The target is thioredoxin from Planctomicrobium piriforme, and the sequence used may cover only one domain of the protein.

Target sequence: MPPKWRPSTPPVTTKTMAEILRFNSALFVHFWADWDGNDPVLDRTIQQLMPEFEWRVRFFSCETDNKENWELLQRLNLKTVSSTSVLFLPNRHPRVIFGCQPLGVLSEELKRCLAGQISIESENRKTFSRELNIPLDWLTRPI

The starting binder is a 65-residue minibinder with this sequence: SAEQAAVLAGDDPEERYKRAVAKREEVKEAYKEAAANGGSPELLQELHSNISFYTPVMIAYVVSQ

Here is the predicted structure of the unmutated complex.
Amino acid sequence: MPPKWRPSTPPVTTKTMAEILRFNSALFVHFWADWDGNDPVLDRTIQQLMPEFEWRVRFFSCETDNKENWELLQRLNLKTVSSTSVLFLPNRHPRVIFGCQPLGVLSEELKRCLAGQISIESENRKTFSRELNIPLDWLTRPI
Amino acid sequence: SAEQAAVLAGDDPEERYKRAVAKREEVKEAYKEAAANGGSPELLQELHSNISFYTPVMIAYVVSQ
């Protein structure tokens, strides 16, 4: 049997995500599925992105067809279940980035979010990036 | 869509879950076939959206158990 592809970044689960978020650092999580041929493309872009940001941002992956991760998916209320990245910043609503965005687009979006500036939600930005509409205490809320 | 509404119909959570699982698998196979056969970006996006529609139904049931 050929080995199944998986992302280059370390995996997270519902439980390990809770522990990682307590470190009060920025997290970039690639949500992927084995049936989505776009996820290997996105992973390659993320690998190119990492050297610029690894000093401040921790990079992980989350398999969305793994039931162990389903509580996390429900808490985030994600509208997409693959080809999707979520940026977690302390005391900020998580931001979802849809699809296989080019390296430059991802790099600029991370720079914008990490700078902490009040960002204008331009029409172009809205096509690929949005705050998740969930409460700030999404991780600890009762299900 | 009428298909999506049919999957969600009725008051039995377990039956809704079973229908969502079956339909999601059908759409996943259609997505893989369309991708392999040069399906349009619009078709691929529609199929991806359908997979994403059924997934929360499945998740809600499993998490509630």
């Amino acid at each position: 049997m050929p080995p199944k592809w998986r992302p280059s970044t370390p995996p997270v689960t519902t439980k390990t995500m809770a522990e990682i978020l307590r470190f009060n650092s920025a997290l970039f999580v690639h949500f992927w599925a084995d049936w989505d041929g776009n996820d290997p493309v996105l992973d390659r872009t993320i690998q190119q992105l990492m050297p610029e940001f690894e000093w401040r941002v921790r990079f992980f992956s989350c398999e969305t067809d793994n039931k162990e991760n389903w509580e996390l998916l429900q808490r985030l209320n994600l509208k997409t279940v693959s080809s999707t990245s979520v940026l977690f910043l302390p005391n900020r609503h998580p931001r979802v980035i849809f699809g296989c965005q080019p390296l430059g687009v991802l790099s600029e979006e991370l720079k914008r979010c990490l700078a902490g500036q009040i960002s204008i939600e331009s029409e172009n930005r809205k096509t690929f990036s949005r705050e998740l509409n969930i409460p700030l205490d999404w991780l600890t809320r009762p299900i | 869509s009428a298909e999506q509404a049919a999957v969600l119909a009725g008051d039995d959570p377990e039956e809704r879950y079973k229908r969502a699982v079956a339909k999601r698998e059908e759409v996943k196979e259609a997505y893989k076939e369309a991708a392999a056969n040069g399906g349009s970006p619009e078709l691929l996006q529609e199929l991806h959206s359908n997979i994403s529609f059924y997934t929360p139904v499945m998740i809600a049931y499993v998490v509630s158990q």

The site on the target includes loop residues W35, D36, D65 and L78 to S83, helical residues K67, W70, E71, L73 and Q74, and I143 at the chain's end. Initially, the binder's K28, Y31 and K32 (helix 2) and H48 and I51 (helix 3) surround target W35. Binder R24 and K28 form salt bridges with target D65, while Y31 and H48 hydrogen bond to target D36. Farther along helix 3, T55 meets target V81, and M58, I59, V62 and V63 cover target W70. All structures and outcomes here are computed predictions, not laboratory measurements. Every replacement is made in the binder.

Carrying T55S, the binder is predicted to bind about as well as the starting design. Serine, like threonine, rests against target V81 from helix 3, so the lost methyl group seems to contribute little. The starting design is kept.

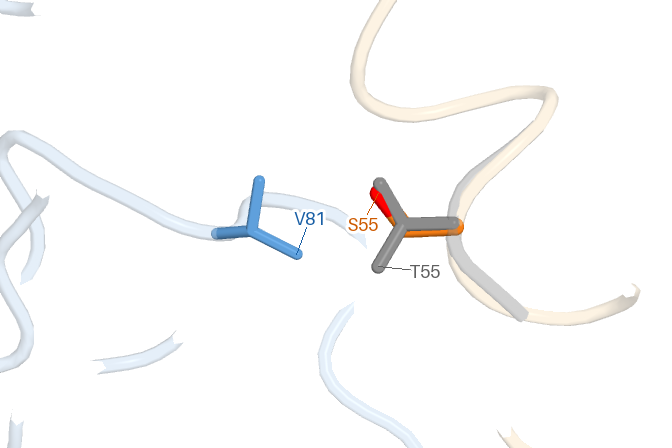
T55S beside target V81, with the old side chain in gray, the new one in orange and target residues in blue. Dashes in these pictures mark polar contacts in a single prediction; some don't hold up in repeat predictions, and the text doesn't count them.

In brief, the prediction for Y17E+Y31H is much worse binding. In helix 2, Y17 only grazes target K67, whereas Y31 lies against target W35 and hydrogen bonds to D36. The mutant cannot be placed reliably on the target, so its contacts are unknown and neither replacement can be singled out. It is dropped.

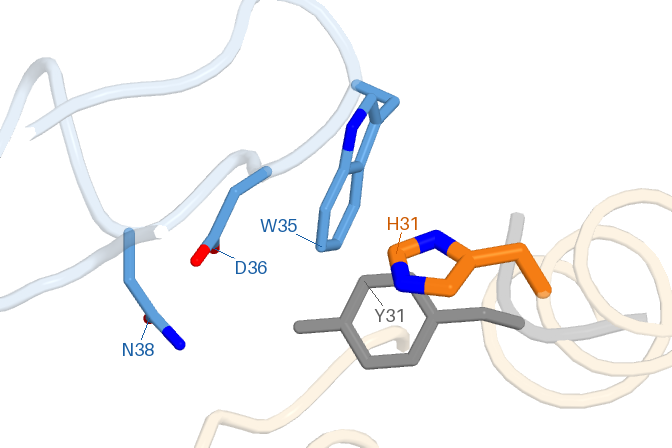
Y31H, laid onto the earlier design's pose, with target W35, D36 and N38.

M58F registers as a large predicted regression from the best design so far. Both side chains touch target W70 from helix 3, but the mutant loses the salt bridge between binder K28 and target D65. A rigid ring may fit less well than flexible methionine, though the contacts do not establish this. M58 stays.

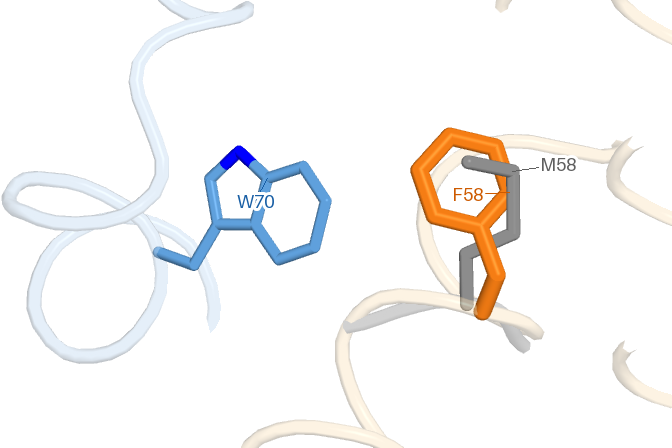
M58F next to target W70.

The short version for T55L is likely better binding. Threonine reaches only target V81, while leucine also reaches W70. The longer, nonpolar side chain plausibly helps here by linking these hydrophobic surfaces. This mutant becomes the best design so far.

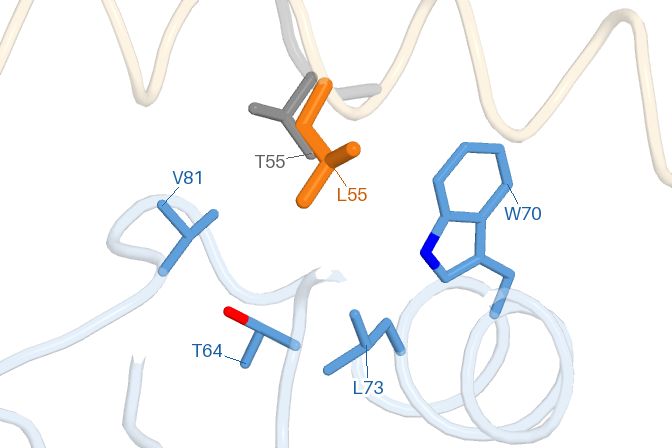
T55L among target T64, W70, L73 and V81.

Against the target, K32T probably makes no difference. Lysine lies along target W35 from helix 2, and the shorter threonine only brushes it, suggesting that this contact is dispensable. The replacement is not kept.

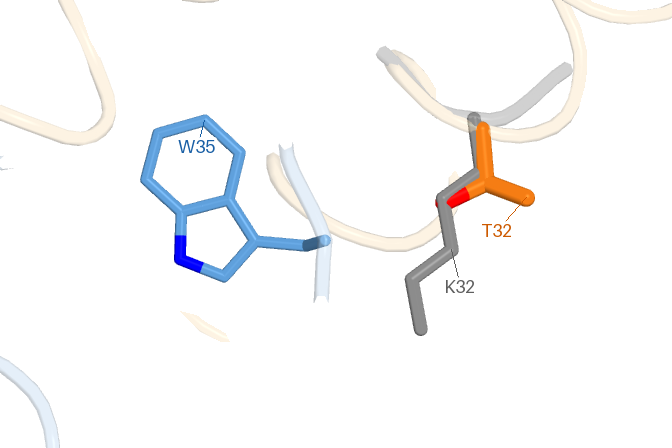
K32T beside target W35.

The P56L mutant's predicted affinity increases. Proline, in helix 3, has no stable contact with the target, and leucine makes only light contact with target L78, K79 and V81. Binder S52 gains a hydrogen bond to the backbone of target V81, although the K28–D65 salt bridge and the K32–W35 contact disappear. Proline cannot donate a backbone hydrogen bond, so removing it may let the helix settle against this loop. P56L is carried forward with T55L.

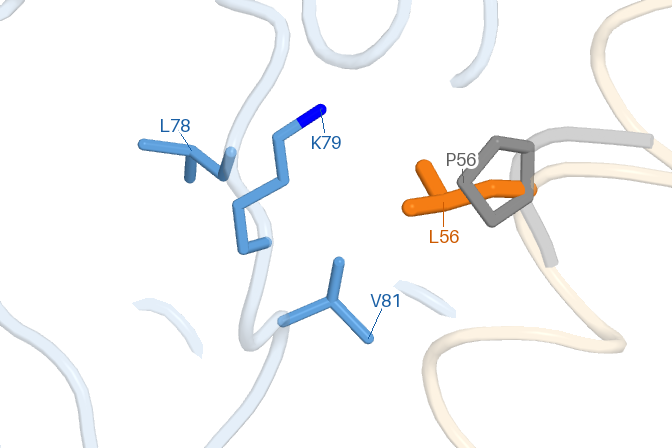
P56L near target L78, K79 and V81.

With I59W, the binder is expected to bind far worse than the best design so far. Isoleucine sits against target W70, L73 and Q74, and with tryptophan no dependable binding position emerges. The indole ring is probably too large for the space. I59 is retained.

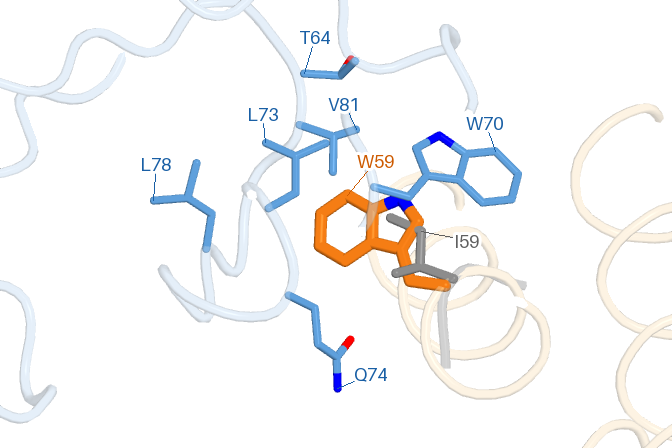
I59W among target T64, W70, L73, Q74, L78 and V81.

K28W+I59Y can be summed up as much worse in prediction. Before the change, K28 touches target W35 and I59 touches W70, L73 and Q74; afterward, the binder's placement is uncertain. Another aromatic ring at position 59 fits the idea of crowding, but K28W could also be responsible. Neither is kept.

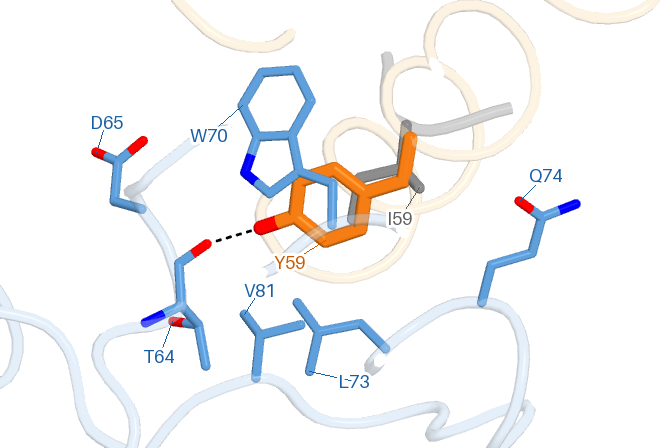
I59Y with target T64, D65, W70, L73, Q74 and V81.

R24N+L55S comes out as a predicted improvement on the best design so far. In helix 2, asparagine gives up the arginine's salt bridge with target D65 and makes no lasting contact. Serine keeps only V81 of the leucine's target partners, T64, W70 and V81, and binder I59 loses target Q74. In exchange, the K28–D65 salt bridge, the Y31–D36 hydrogen bond and the K32–W35 contact return. Helix 2 may seat better as a result, but the credit cannot be divided between the replacements. The best design so far now carries R24N+T55S+P56L relative to the start.

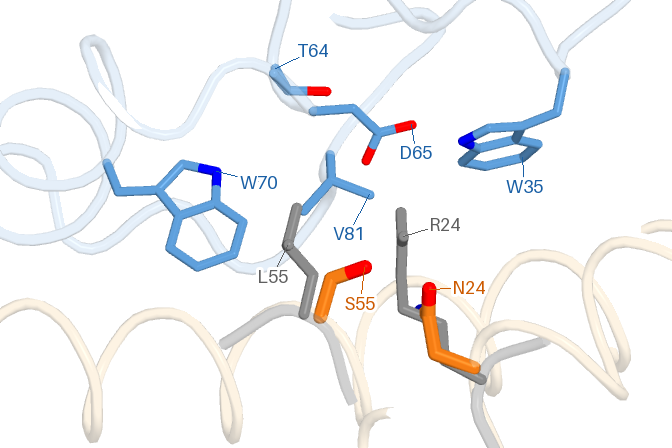
L55S and R24N with target W35, T64, D65, W70 and V81.

For V63E, the likely result is worse binding. Valine, in helix 3, contacts target W70, Q74 and I143. Glutamate keeps W70 and Q74 but loses I143 and brings its negative charge close to target E71. Repulsion and the lost hydrophobic contact are both plausible causes, and V63 stays.

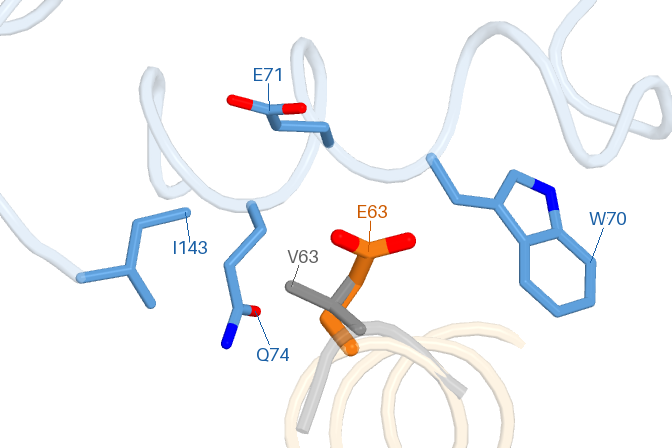
V63E among target W70, E71, Q74 and I143.

K32F+V62Y probably impairs binding to the target. Phenylalanine keeps the lysine's contact with target W35, and tyrosine adds target K67 to the valine's contact with W70. However, binder Y31 loses its hydrogen bond to target D36. Either ring could be shifting the interface, and the pair is discarded.

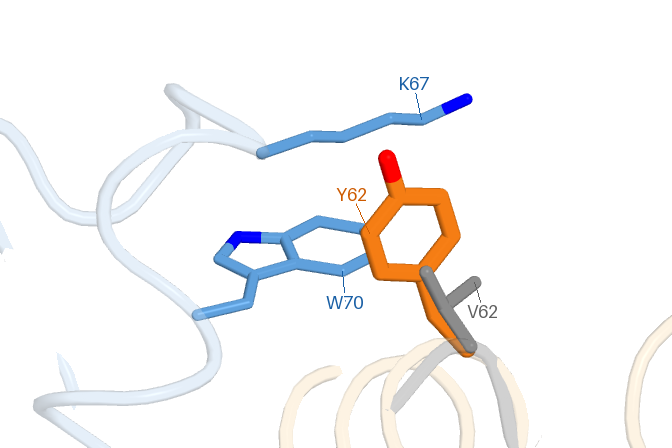
V62Y beside target K67 and W70.

The computed affinity of the S52L+I59V mutant is roughly maintained. In helix 3, leucine cannot make the serine's hydrogen bond to the target V81 backbone, and instead lies against K79, T80 and V81. Valine keeps target W70 but loses L73. Binder Y17 gains a hydrogen bond to target K67, while Y31 and H48 lose theirs to D36 and S55 leaves V81. These gains and losses may offset one another. The best design so far is unchanged.

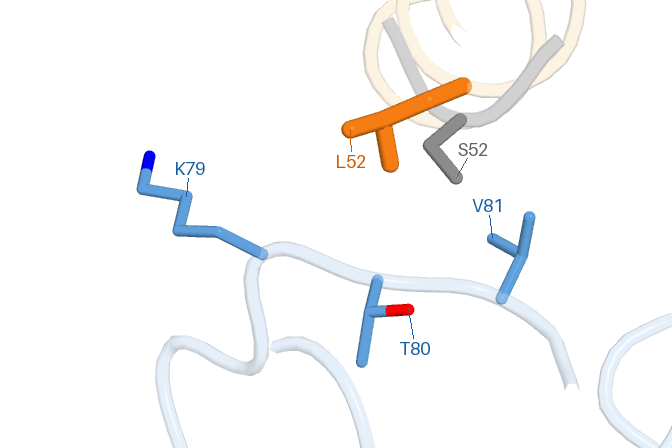
S52L against target K79, T80 and V81.

Carrying Y31L+A60S, the binder is predicted to bind like the best design so far. Leucine preserves the contact with target W35 but has no hydroxyl for D36, and position 60 in helix 3 only skims target Q74 as either residue. Binder K32 loses W35, and H48 loses its hydrogen bonds to target D36 and S82. These polar contacts therefore appear less than essential. The mutant is not adopted.

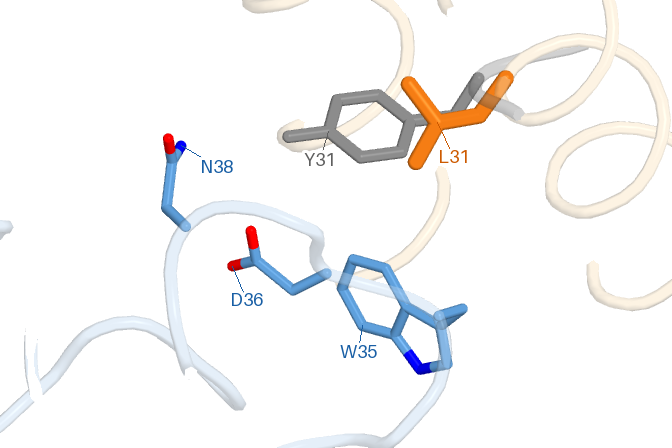
Y31L with target W35, D36 and N38.

In a word, H48K+S52D is neutral in prediction. Lysine keeps the histidine's contact with target W35 and hydrogen bond to S82, but loses T80. It forms a salt bridge with D36 in place of a hydrogen bond, and also bonds to the S82 backbone. Aspartate, like serine, touches target T80 and bonds to the V81 backbone. The Y31–D36 hydrogen bond and the L56–V81 contact are lost. Both new residues seem to take over the old roles without net benefit, and neither is kept.

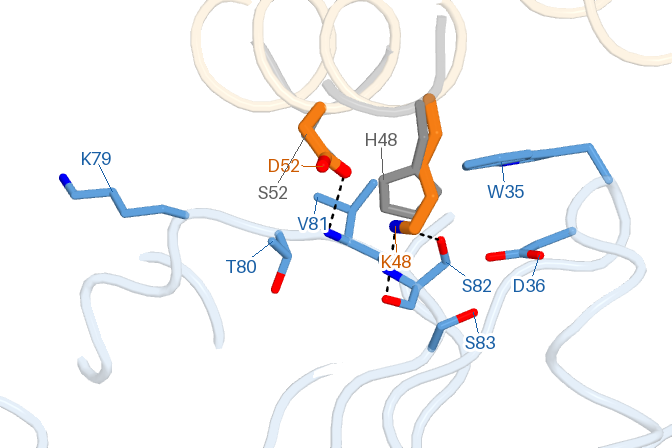
H48K and S52D with target W35, D36, K79, T80, V81, S82 and S83.

S52W marks a steep predicted decline from the best design so far. Tryptophan touches target K79 and T80 and hydrogen bonds to the backbone of K79 instead of V81. Binder Y17 gains a bond to target K67, but L56 loses K79 and V81, and Y31 loses its bond to D36. Since the leucine mutant also lacks the V81 bond yet holds level, bulk that displaces L56 from the loop is the likelier cause. S52 stays.

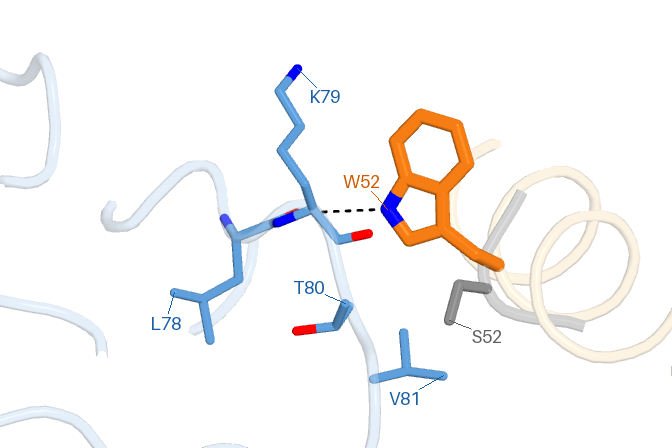
S52W near target L78, K79, T80 and V81.

For K32A+L56A, the expectation is essentially no change in binding. The alanines give up the lysine's contact with target W35 and the leucine's with K79 and V81, and binder H48 loses its bond to target D36. This suggests that the earlier gain from P56L owes more to removing proline than to adding leucine. The pair is not carried forward.

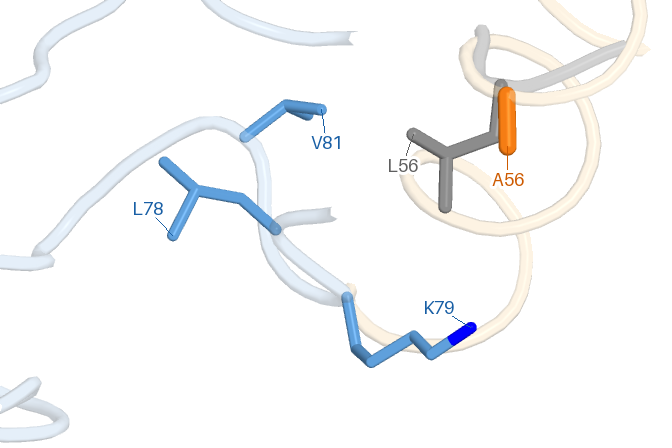
L56A near target L78, K79 and V81.

On this target, Y31Q+I51F probably causes a severe impairment. Glutamine still touches target W35 but loses D36. Phenylalanine extends the isoleucine's contact with W35 to target A33 and V81, while binder K32 and H48 both lose W35. The larger ring may crowd its neighbors away, though a polar residue at position 31 could also be costly. The mutant is dropped.

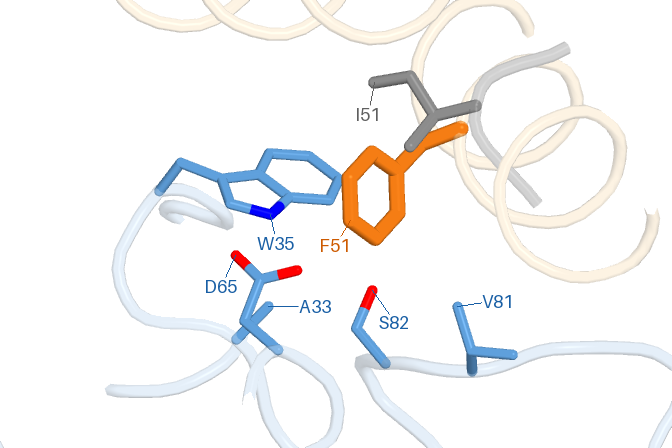
I51F among target A33, W35, D65, V81 and S82.

The K32L+I59V mutant's modelled affinity stays about the same. Leucine takes over the lysine's contact with target W35, and valine, like isoleucine, reaches target W70 and L73. A slightly smaller aliphatic residue thus seems acceptable at position 59. The best design so far stands.

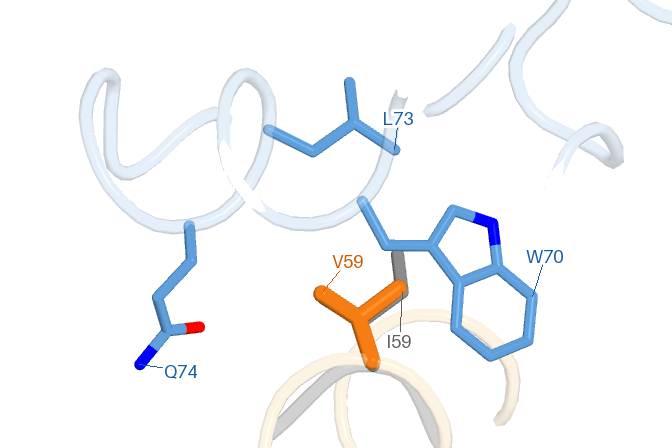
I59V beside target W70, L73 and Q74.

With S55V, the binder is predicted to bind worse than the best design so far. Both residues touch target V81, so the contacts do not explain the loss. Size alone is a poor guide, because in earlier backgrounds threonine matches serine and leucine improves on threonine. S55 is retained.

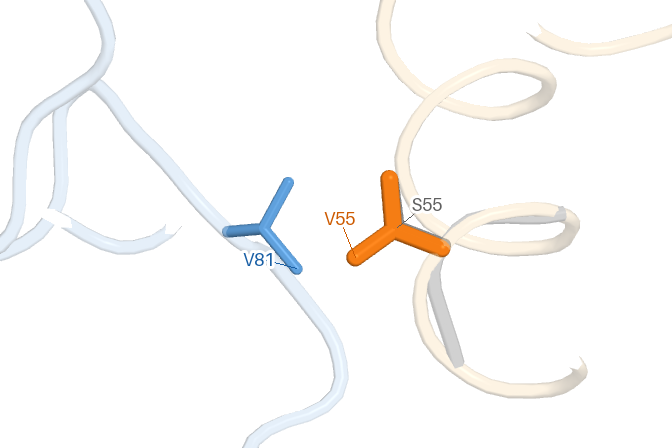
S55V next to target V81.

The best design overall is R24N+T55S+P56L. It is predicted to bind far better than the starting design, and its interface is modelled with confidence.

Final sequence: SAEQAAVLAGDDPEERYKRAVAKNEEVKEAYKEAAANGGSPELLQELHSNISFYSLVMIAYVVSQ

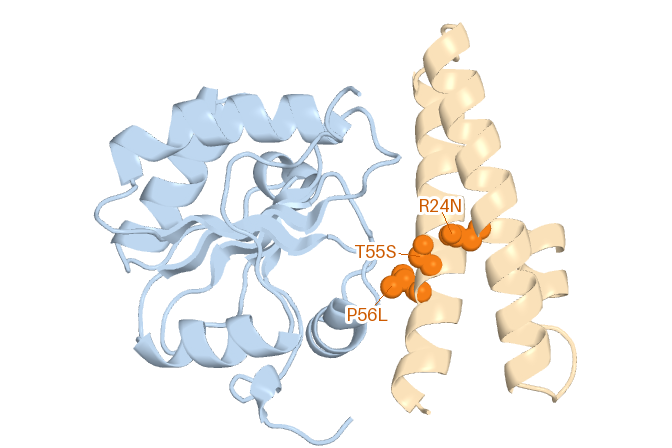
The final complex, with the target in pale blue, the binder in pale orange and side chains that differ from the start as orange spheres.

The predictions favor a binder that covers target W35 and W70 and lies close to the K79–V81 loop. Around W35, they favor I51 and a ring or aliphatic group at position 31, tyrosine or leucine. K28 pairs with target D65, and histidine or lysine at position 48 serves target D36 and S82. Position 32 tolerates several side chains, and the salt bridge from position 24 is not required. Around W70, the favored set is nonpolar and nonaromatic: M58, isoleucine or valine at 59, V62 and V63. Along the loop, position 52 accepts serine, aspartate or leucine, and position 56 accepts leucine or alanine, the latter tested only in a pair. Position 55 depends on its context, with serine preferred to valine in the final design.

The predictions disfavor proline at position 56, glutamate at position 63 near target E71, and large rings at positions 52, 58 and 59. Aromatic replacements at 28, 32, 51 and 62, histidine or glutamine at 31, and glutamate at 17 also appear in poorer mutants, but only in pairs, so their individual effects remain uncertain.